A phenylalanine on a strand, followed by a loop bearing an aspartate and a pair of histidines, marks the site on our target, a DUF4431 domain-containing protein from Xanthomonas. The binder is a nanobody. Every structure and every effect on binding described here comes from computation, not experiment.

Target sequence: MKTVQRLLLMLCCVVAAPTGAQSYHYGAPEVTLEGTLISATGLTPDGAKVTYPALQLAAPLTVEATEGSEEFEPSATGITLVQLSLDATSMRAFKQLKGHQARVAGTLFHSDNGHHYTEVLLSVTRVSARN

Starting nanobody: QVQLVESGGGLVQAGGSLRLSCAASGSISNIYRMGWYRQAPGKERELVAAITSSGSAKYADSVKGRFTISRDNAKNTVYLQMNSLKPEDTAVYYCNFRSESITGGLFNAENYWGKGTPVTVSS

Backbone model:
């Protein structure tokens, strides 16, 4: 009875839930985030359907406002999806790695118009495979 | 490869003025927001001022009444007039352009940064 329960508990306790304690700031310094690259769907302010490149985070993200800038870029918690801002090189990497886990480096910024489909965005400098 | 180039930084005495300029080295379309950020040593980069394509401007509280942002849409150039400068304004100033594109149905939020121009305000 105890041996079977220990085995079941070990199977049930395979992965500890992420704490969500990892905390970042907007702008510099550059950060590296991990997750799955996806094409997500959004609506423009005029109601047109678009797709946008995004990173579905492996763990929730907290981004802290800089003192004195809270009105412009307020703190954000519980972020699980981040829209990506890509250049030509990182767009090619995105298309090659879409659907797979990746490490994505860049600088964080807060949404500032209706074409920002997630609260927090990443201005990407590099995309690489997780492995 | 488009790069933003800042100019107009330097050393100035407290109470003085500087005018920063920033333009792209290439063509960028649909720039909906231009802005200035600054980063003092050991501090995080902070937004100083931003201006939309329609001319609506926002300012950090620490610079309101002293700094004025403006843009020239025809030249894709943003300016920051900095008056009544204080030692606390000492930082590297970065310009930022935000634009957007849709290619093949995929929306891309574009975010361009300059390399920065140092501003030192001596007491």

Numbering is sequential along each chain, not by an antibody scheme. In the starting model, the binder's R33 (CDR1) and R98 (CDR3) form salt bridges with target D112. Binder residues 105 to 111 of CDR3 run past target T51, S85 and F109, while binder L47 and K58 rest against target F72. All mutations are in the binder, and each mutant is compared with the best design so far, the parent sequence.

## Mutant 1: along CDR3

I102P+N108R+E110D+N111D is predicted to impair binding. In the parent, binder N108 hydrogen-bonds to the backbone of target L86 and N111 lies against target F109, whereas I102 and E110 make little contact. The mutant cannot be placed reliably. A carboxylate at 111 may suit its aromatic neighbour poorly, but no mutation is isolated.

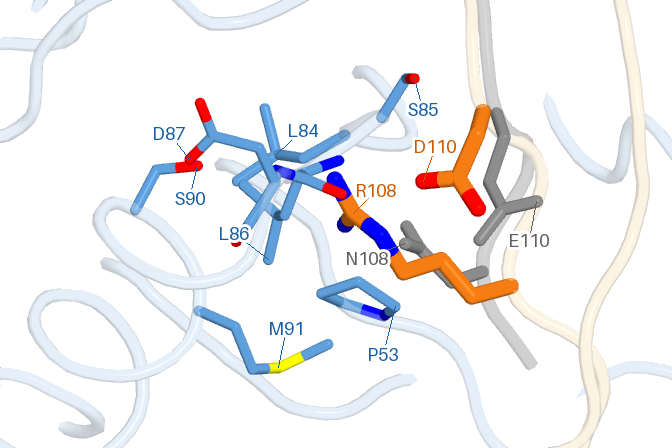
N108R and E110D are overlaid on the parent's pose near target L86, D87 and M91, with old side chains gray, new ones orange and target residues blue. Here and below, any dashes link polar atoms that lie close in one sampled model; some don't hold up in repeat predictions, and the text doesn't count them.

## Mutant 2: positions 106 and 111

L106Q+N111F is predicted to bind much more tightly. Binder L106 touched target T51, Y52, P53 and M91; glutamine keeps only M91. Binder F111 gives up a backbone hydrogen bond to target S85 and lies against target T107, F109 and S123, where a ring plausibly buries more surface than asparagine. The pose also shifts, bringing binder A50 to target F72, so the gain may be distributed. This becomes the parent sequence.

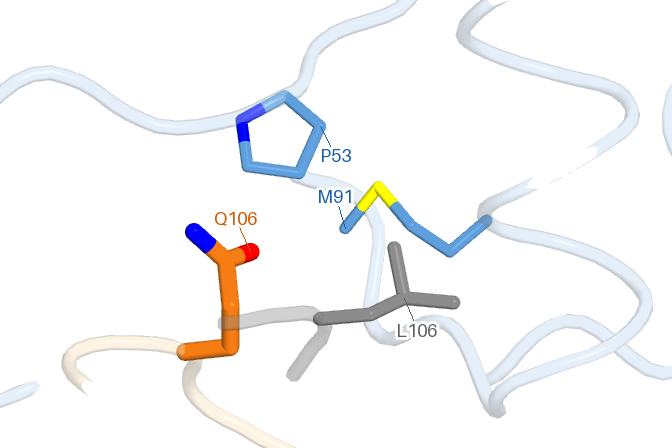
L106Q is shown near target P53 and M91, with the old binder overlaid on the new pose.

## Mutant 3: positions 50 and 107

With A50M+F107Y, predicted binding is improved. In CDR2, methionine keeps alanine's contact with target F72. Binder Y107 loses phenylalanine's contacts with target F109 and L121, but stays against target S85, H115 and H116 and adds a hydrogen bond to H116. A hydroxyl-bearing ring suits such polar surroundings, though methionine may contribute too. Both mutations are carried forward.

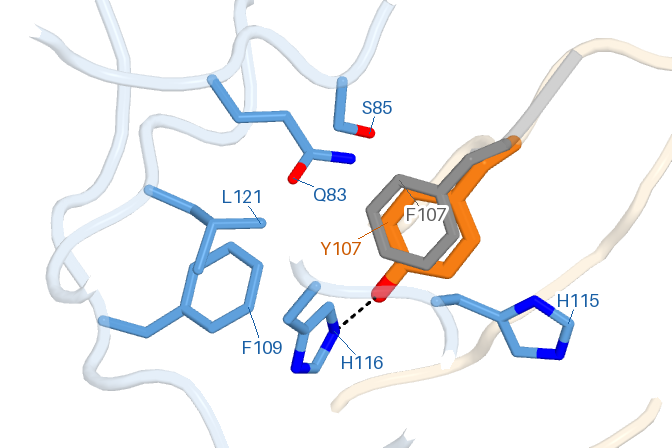
F107Y is shown among target S85, F109, H115 and H116.

## Mutant 4: positions 58 and 107

K58A+Y107R comes out far behind in the prediction. Alanine removes the long CDR2 side chain lying on target F72, and arginine replaces the ring beside the target histidines. The model settles on no dependable arrangement, and either loss could be responsible.

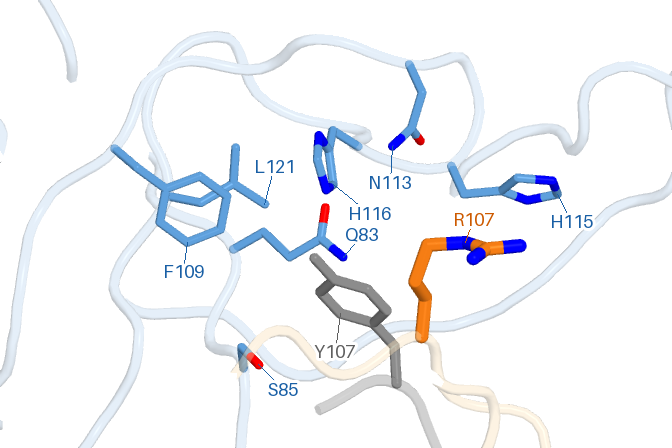
Y107R is shown near target S85, H115 and H116.

## Mutant 5: across the CDRs

Predicted affinity is much lower for R33H+K58L+R98L+Y107L. The binder loses the arginines that pair with target D112, the lysine at target F72 and the tyrosine hydrogen bond to target H116. The complex becomes uncertain, probably because so much changes together.

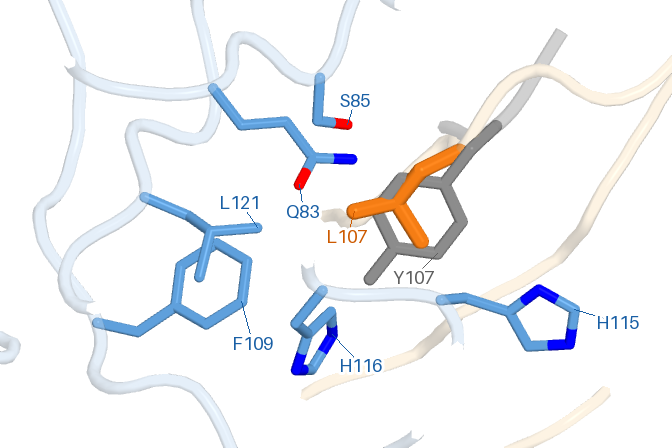
Y107L is shown beside target F109, H115 and H116.

## Mutant 6: CDR2 and CDR3

M50L+E100Q+N108L+A109Y is predicted to impair binding severely, and no clear pose emerges. In the parent, binder M50 touches target F72, E100 hydrogen-bonds to target N113, and N108 to target S85. Binder A109 sits close enough for its backbone to bond to target S85 and S123, so tyrosine may simply be too large there.

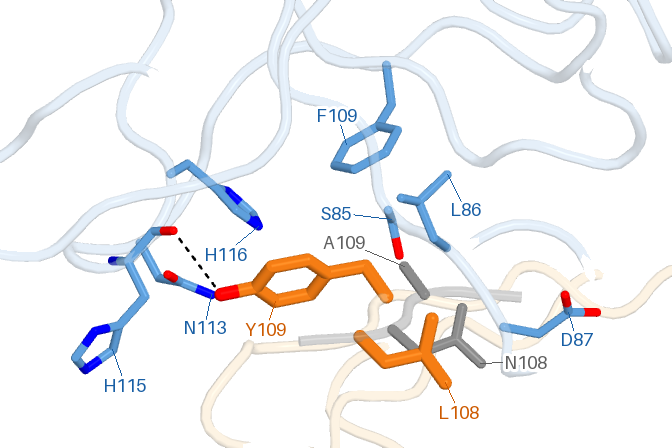
A109Y and N108L are shown near target S85, L86, D87 and F109.

## Mutant 7: CDR1

Y32E+R33P is predicted to bind more weakly. Binder Y32 and R33 both lay against target D112, the arginine forming a salt bridge; neither replacement holds a lasting contact. Glutamate is presumably unwelcome near an aspartate, and proline offers no charge while constraining the loop.

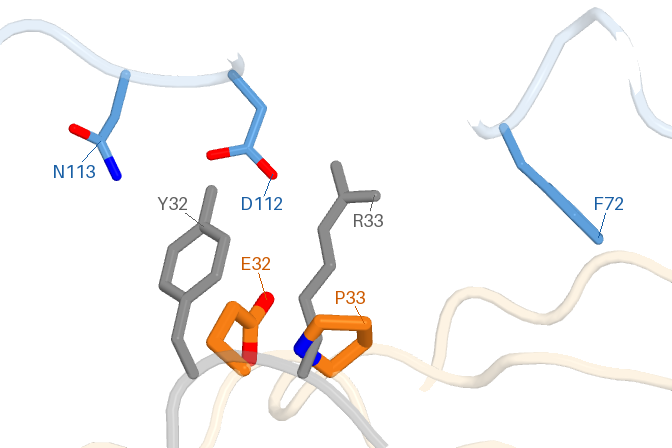
R33P and Y32E are shown with target F72, D112 and N113.

## Mutant 8: positions 98 and 102

For R98G+I102V, predicted binding is sharply reduced. Binder R98 reached both target F109 and D112, and I102 touched target H115. No trustworthy pose remains. Deleting the whole arginine side chain seems more disruptive than trimming isoleucine, although the pair does not separate them.

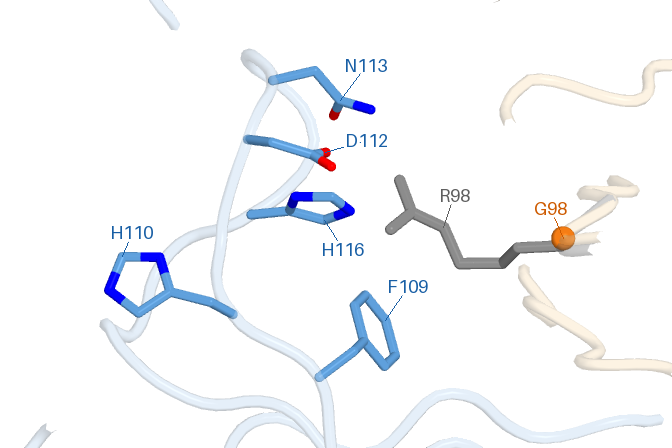
R98G is overlaid on the parent's pose near target F109, D112 and H116.

## Mutant 9: positions 109 and 111

A109L+F111R falls well behind its parent in the prediction. Both binder positions contact target F109 in the parent, and the mutant's placement is unresolved. Leucine could crowd the backbone hydrogen bonds at 109, while arginine puts a flexible, charged group on the uncharged patch that F111 covered.

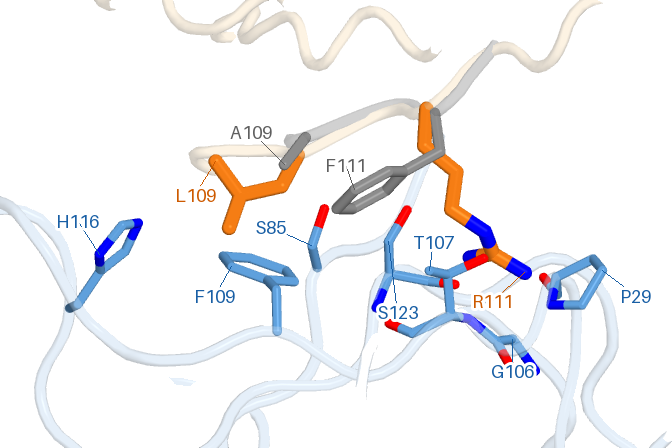
A109L and F111R are overlaid on the parent's pose near target T107, F109 and S123.

## Mutant 10: positions 50, 98, 102 and 111

M50K+R98V+I102V+F111S is predicted to bind far more weakly, with no convincing pose. Valine at 98 and serine at 111 shorten side chains that met target F109, plausibly leaving its ring uncovered. The binder's contacts with target F72 and H115, from positions 50 and 102, are altered as well.

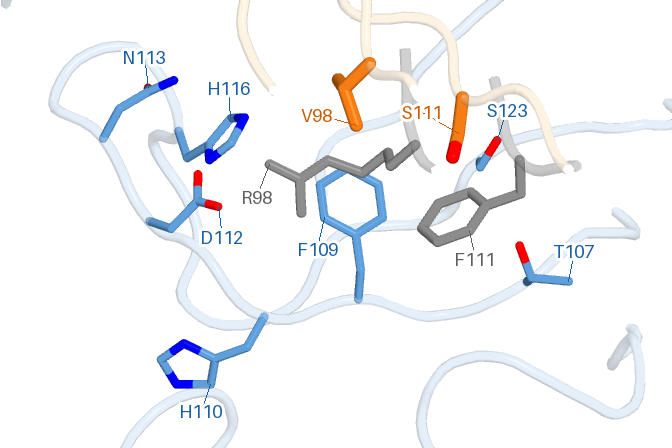
F111S and R98V are shown around target F109, D112 and S123.

## Mutant 11: positions 33, 98, 110 and 111

R33K+R98G+E110D+F111S has much lower predicted affinity. Lysine preserves the binder's positive charge near target D112, and aspartate preserves its negative charge near target D87. Glycine and serine are more drastic, again stripping side chains from target F109, which may be why the model finds no settled complex.

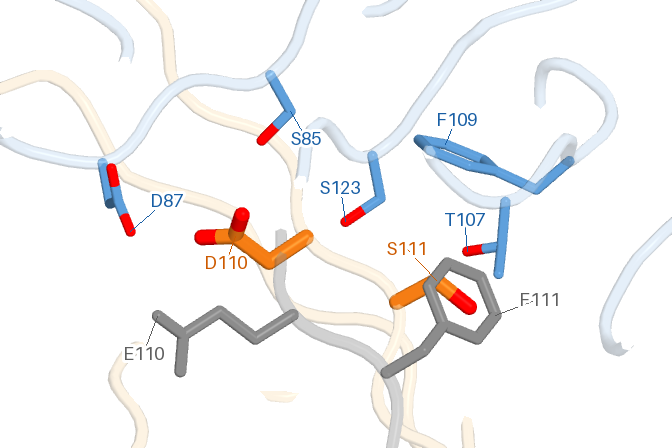
F111S and E110D are shown near target D87, T107, F109 and S123.

## Mutant 12: positions 107 and 109

Y107N+A109R is predicted to impair binding greatly. Asparagine can hydrogen-bond but lacks the broad face that binder Y107 presented to the target histidines, and arginine adds bulk where binder A109 approached the target strands. With the pose uncertain, both explanations remain inferences.

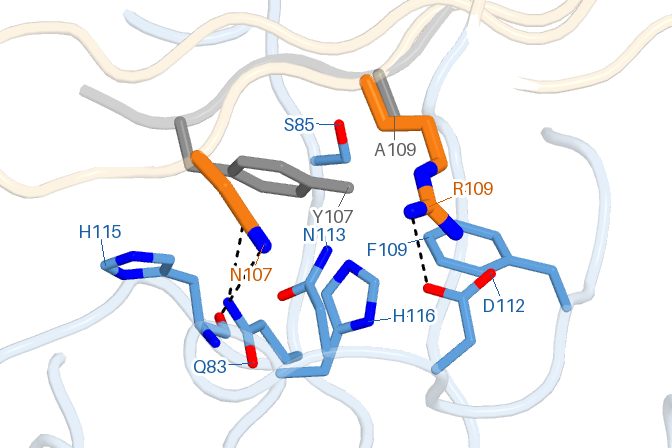
Y107N and A109R are shown near target S85, F109, H115 and H116.

## Mutant 13: positions 107 and 108

Predicted binding is greatly reduced by Y107R+N108F. Binder R107 still touches target H115, but loses tyrosine's contacts with target S85 and H116. Binder F108 stays against target L86 and D87 without asparagine's hydrogen bond to S85. Arginine appears to be a poor substitute for the ring, though phenylalanine may share the cost.

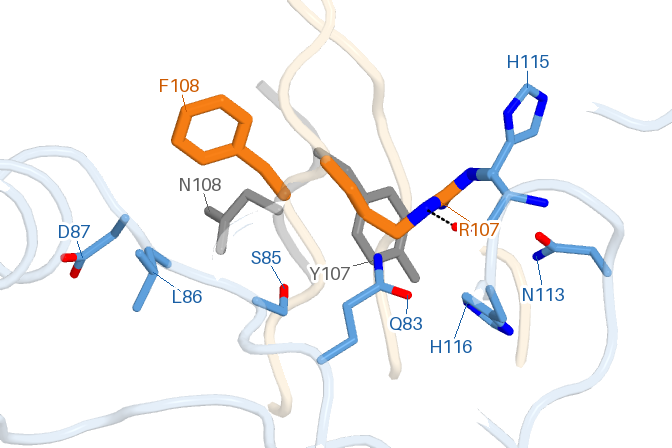
Y107R and N108F are shown with target S85, L86, D87, H115 and H116.

## Mutant 14: CDR1 and CDR3

Y32E+R33Y+R98V+F111Y is predicted to bind much less tightly, and its placement is doubtful. Target D112 loses its arginine partners and faces a possible acidic neighbour at binder position 32. Against that background, we cannot judge the modest addition of a hydroxyl to binder F111.

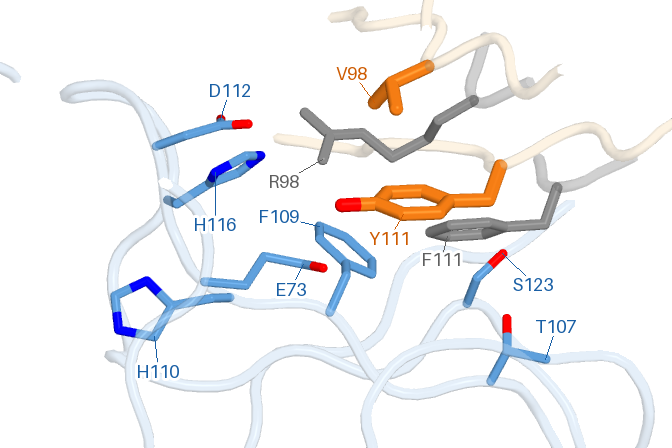
F111Y and R98V are shown near target T107, F109, D112 and S123.

## Mutant 15: positions 50, 98, 104 and 108

M50A+R98W+G104P+N108R comes out ahead in the prediction. Binder W98 gives up arginine's salt bridge but lies against target F109, D112 and H116, while binder Y32 gains hydrogen bonds to D112. Since leucine, valine and glycine at 98 all appeared in poorer mutants, size may matter more here than charge.

Binder R108 keeps asparagine's contacts with target L86 and D87, though not its hydrogen bond to S85. The same mutation was in mutant 1, so its value is unclear. Binder A50 still touches target F72, and P104 makes no lasting contact, leaving its role unexplained. All these mutations enter the parent sequence.

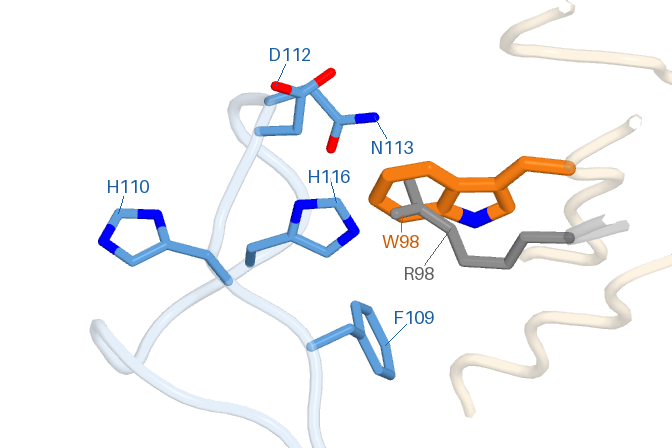
R98W is shown among target F109, D112 and H116.

## Mutant 16: positions 33, 58, 102 and 108

R33L+K58T+I102Q+R108K has far lower predicted affinity, and the model cannot position it securely. Leucine removes the binder's remaining salt bridge to target D112, a plausible cause. The other mutations change side chains touching target F72, H115, L86 and D87, so that loss is not isolated.

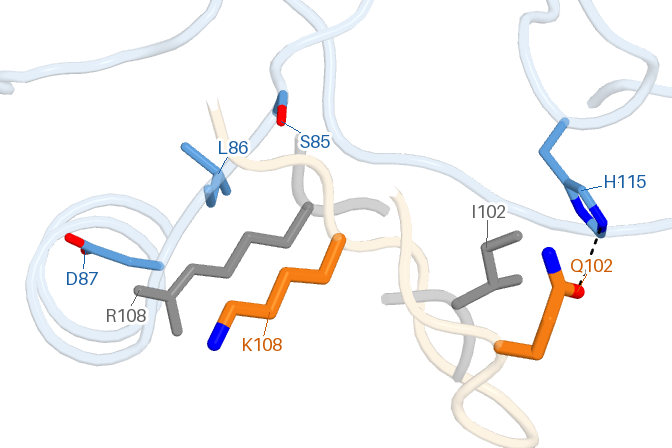
R108K and I102Q are shown near target L86, D87 and H115.

## What the target asks of a binder

The best design is mutant 15, predicted to bind much more tightly than the start, with a confidently modelled interface. It carries R98W+G104P+L106Q+F107Y+N108R+N111F, with position 50 back to alanine.

Final nanobody: QVQLVESGGGLVQAGGSLRLSCAASGSISNIYRMGWYRQAPGKERELVAAITSSGSAKYADSVKGRFTISRDNAKNTVYLQMNSLKPEDTAVYYCNFWSESITPGQYRAEFYWGKGTPVTVSS

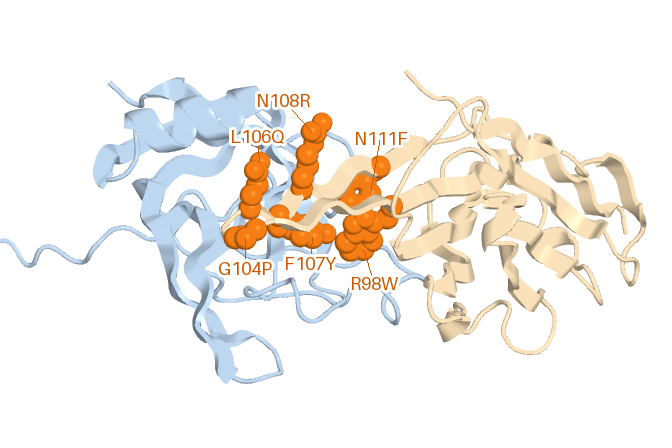
The final complex shows the target in pale blue and the binder in pale orange, with side chains that differ from the start as orange spheres.

The predictions favor aromatic side chains around target F109 and its neighbouring histidines: tryptophan at binder position 98, tyrosine at 107 and phenylalanine at 111. They favor keeping binder Y32 and R33 to supply hydrogen bonds and a positive charge to target D112, and a small residue at binder 109, whose backbone bonds to target S85. At the edges, binder Q106 and R108 meet target L86, while L47, A50 and K58 cover target F72.

Mutants that shrink binder 98 or 111, enlarge 109, remove the ring at 107 or replace R33 all fare worse in the predictions, so those are the changes to avoid. Because every mutant combines mutations, these preferences are inferred from patterns and none is established singly.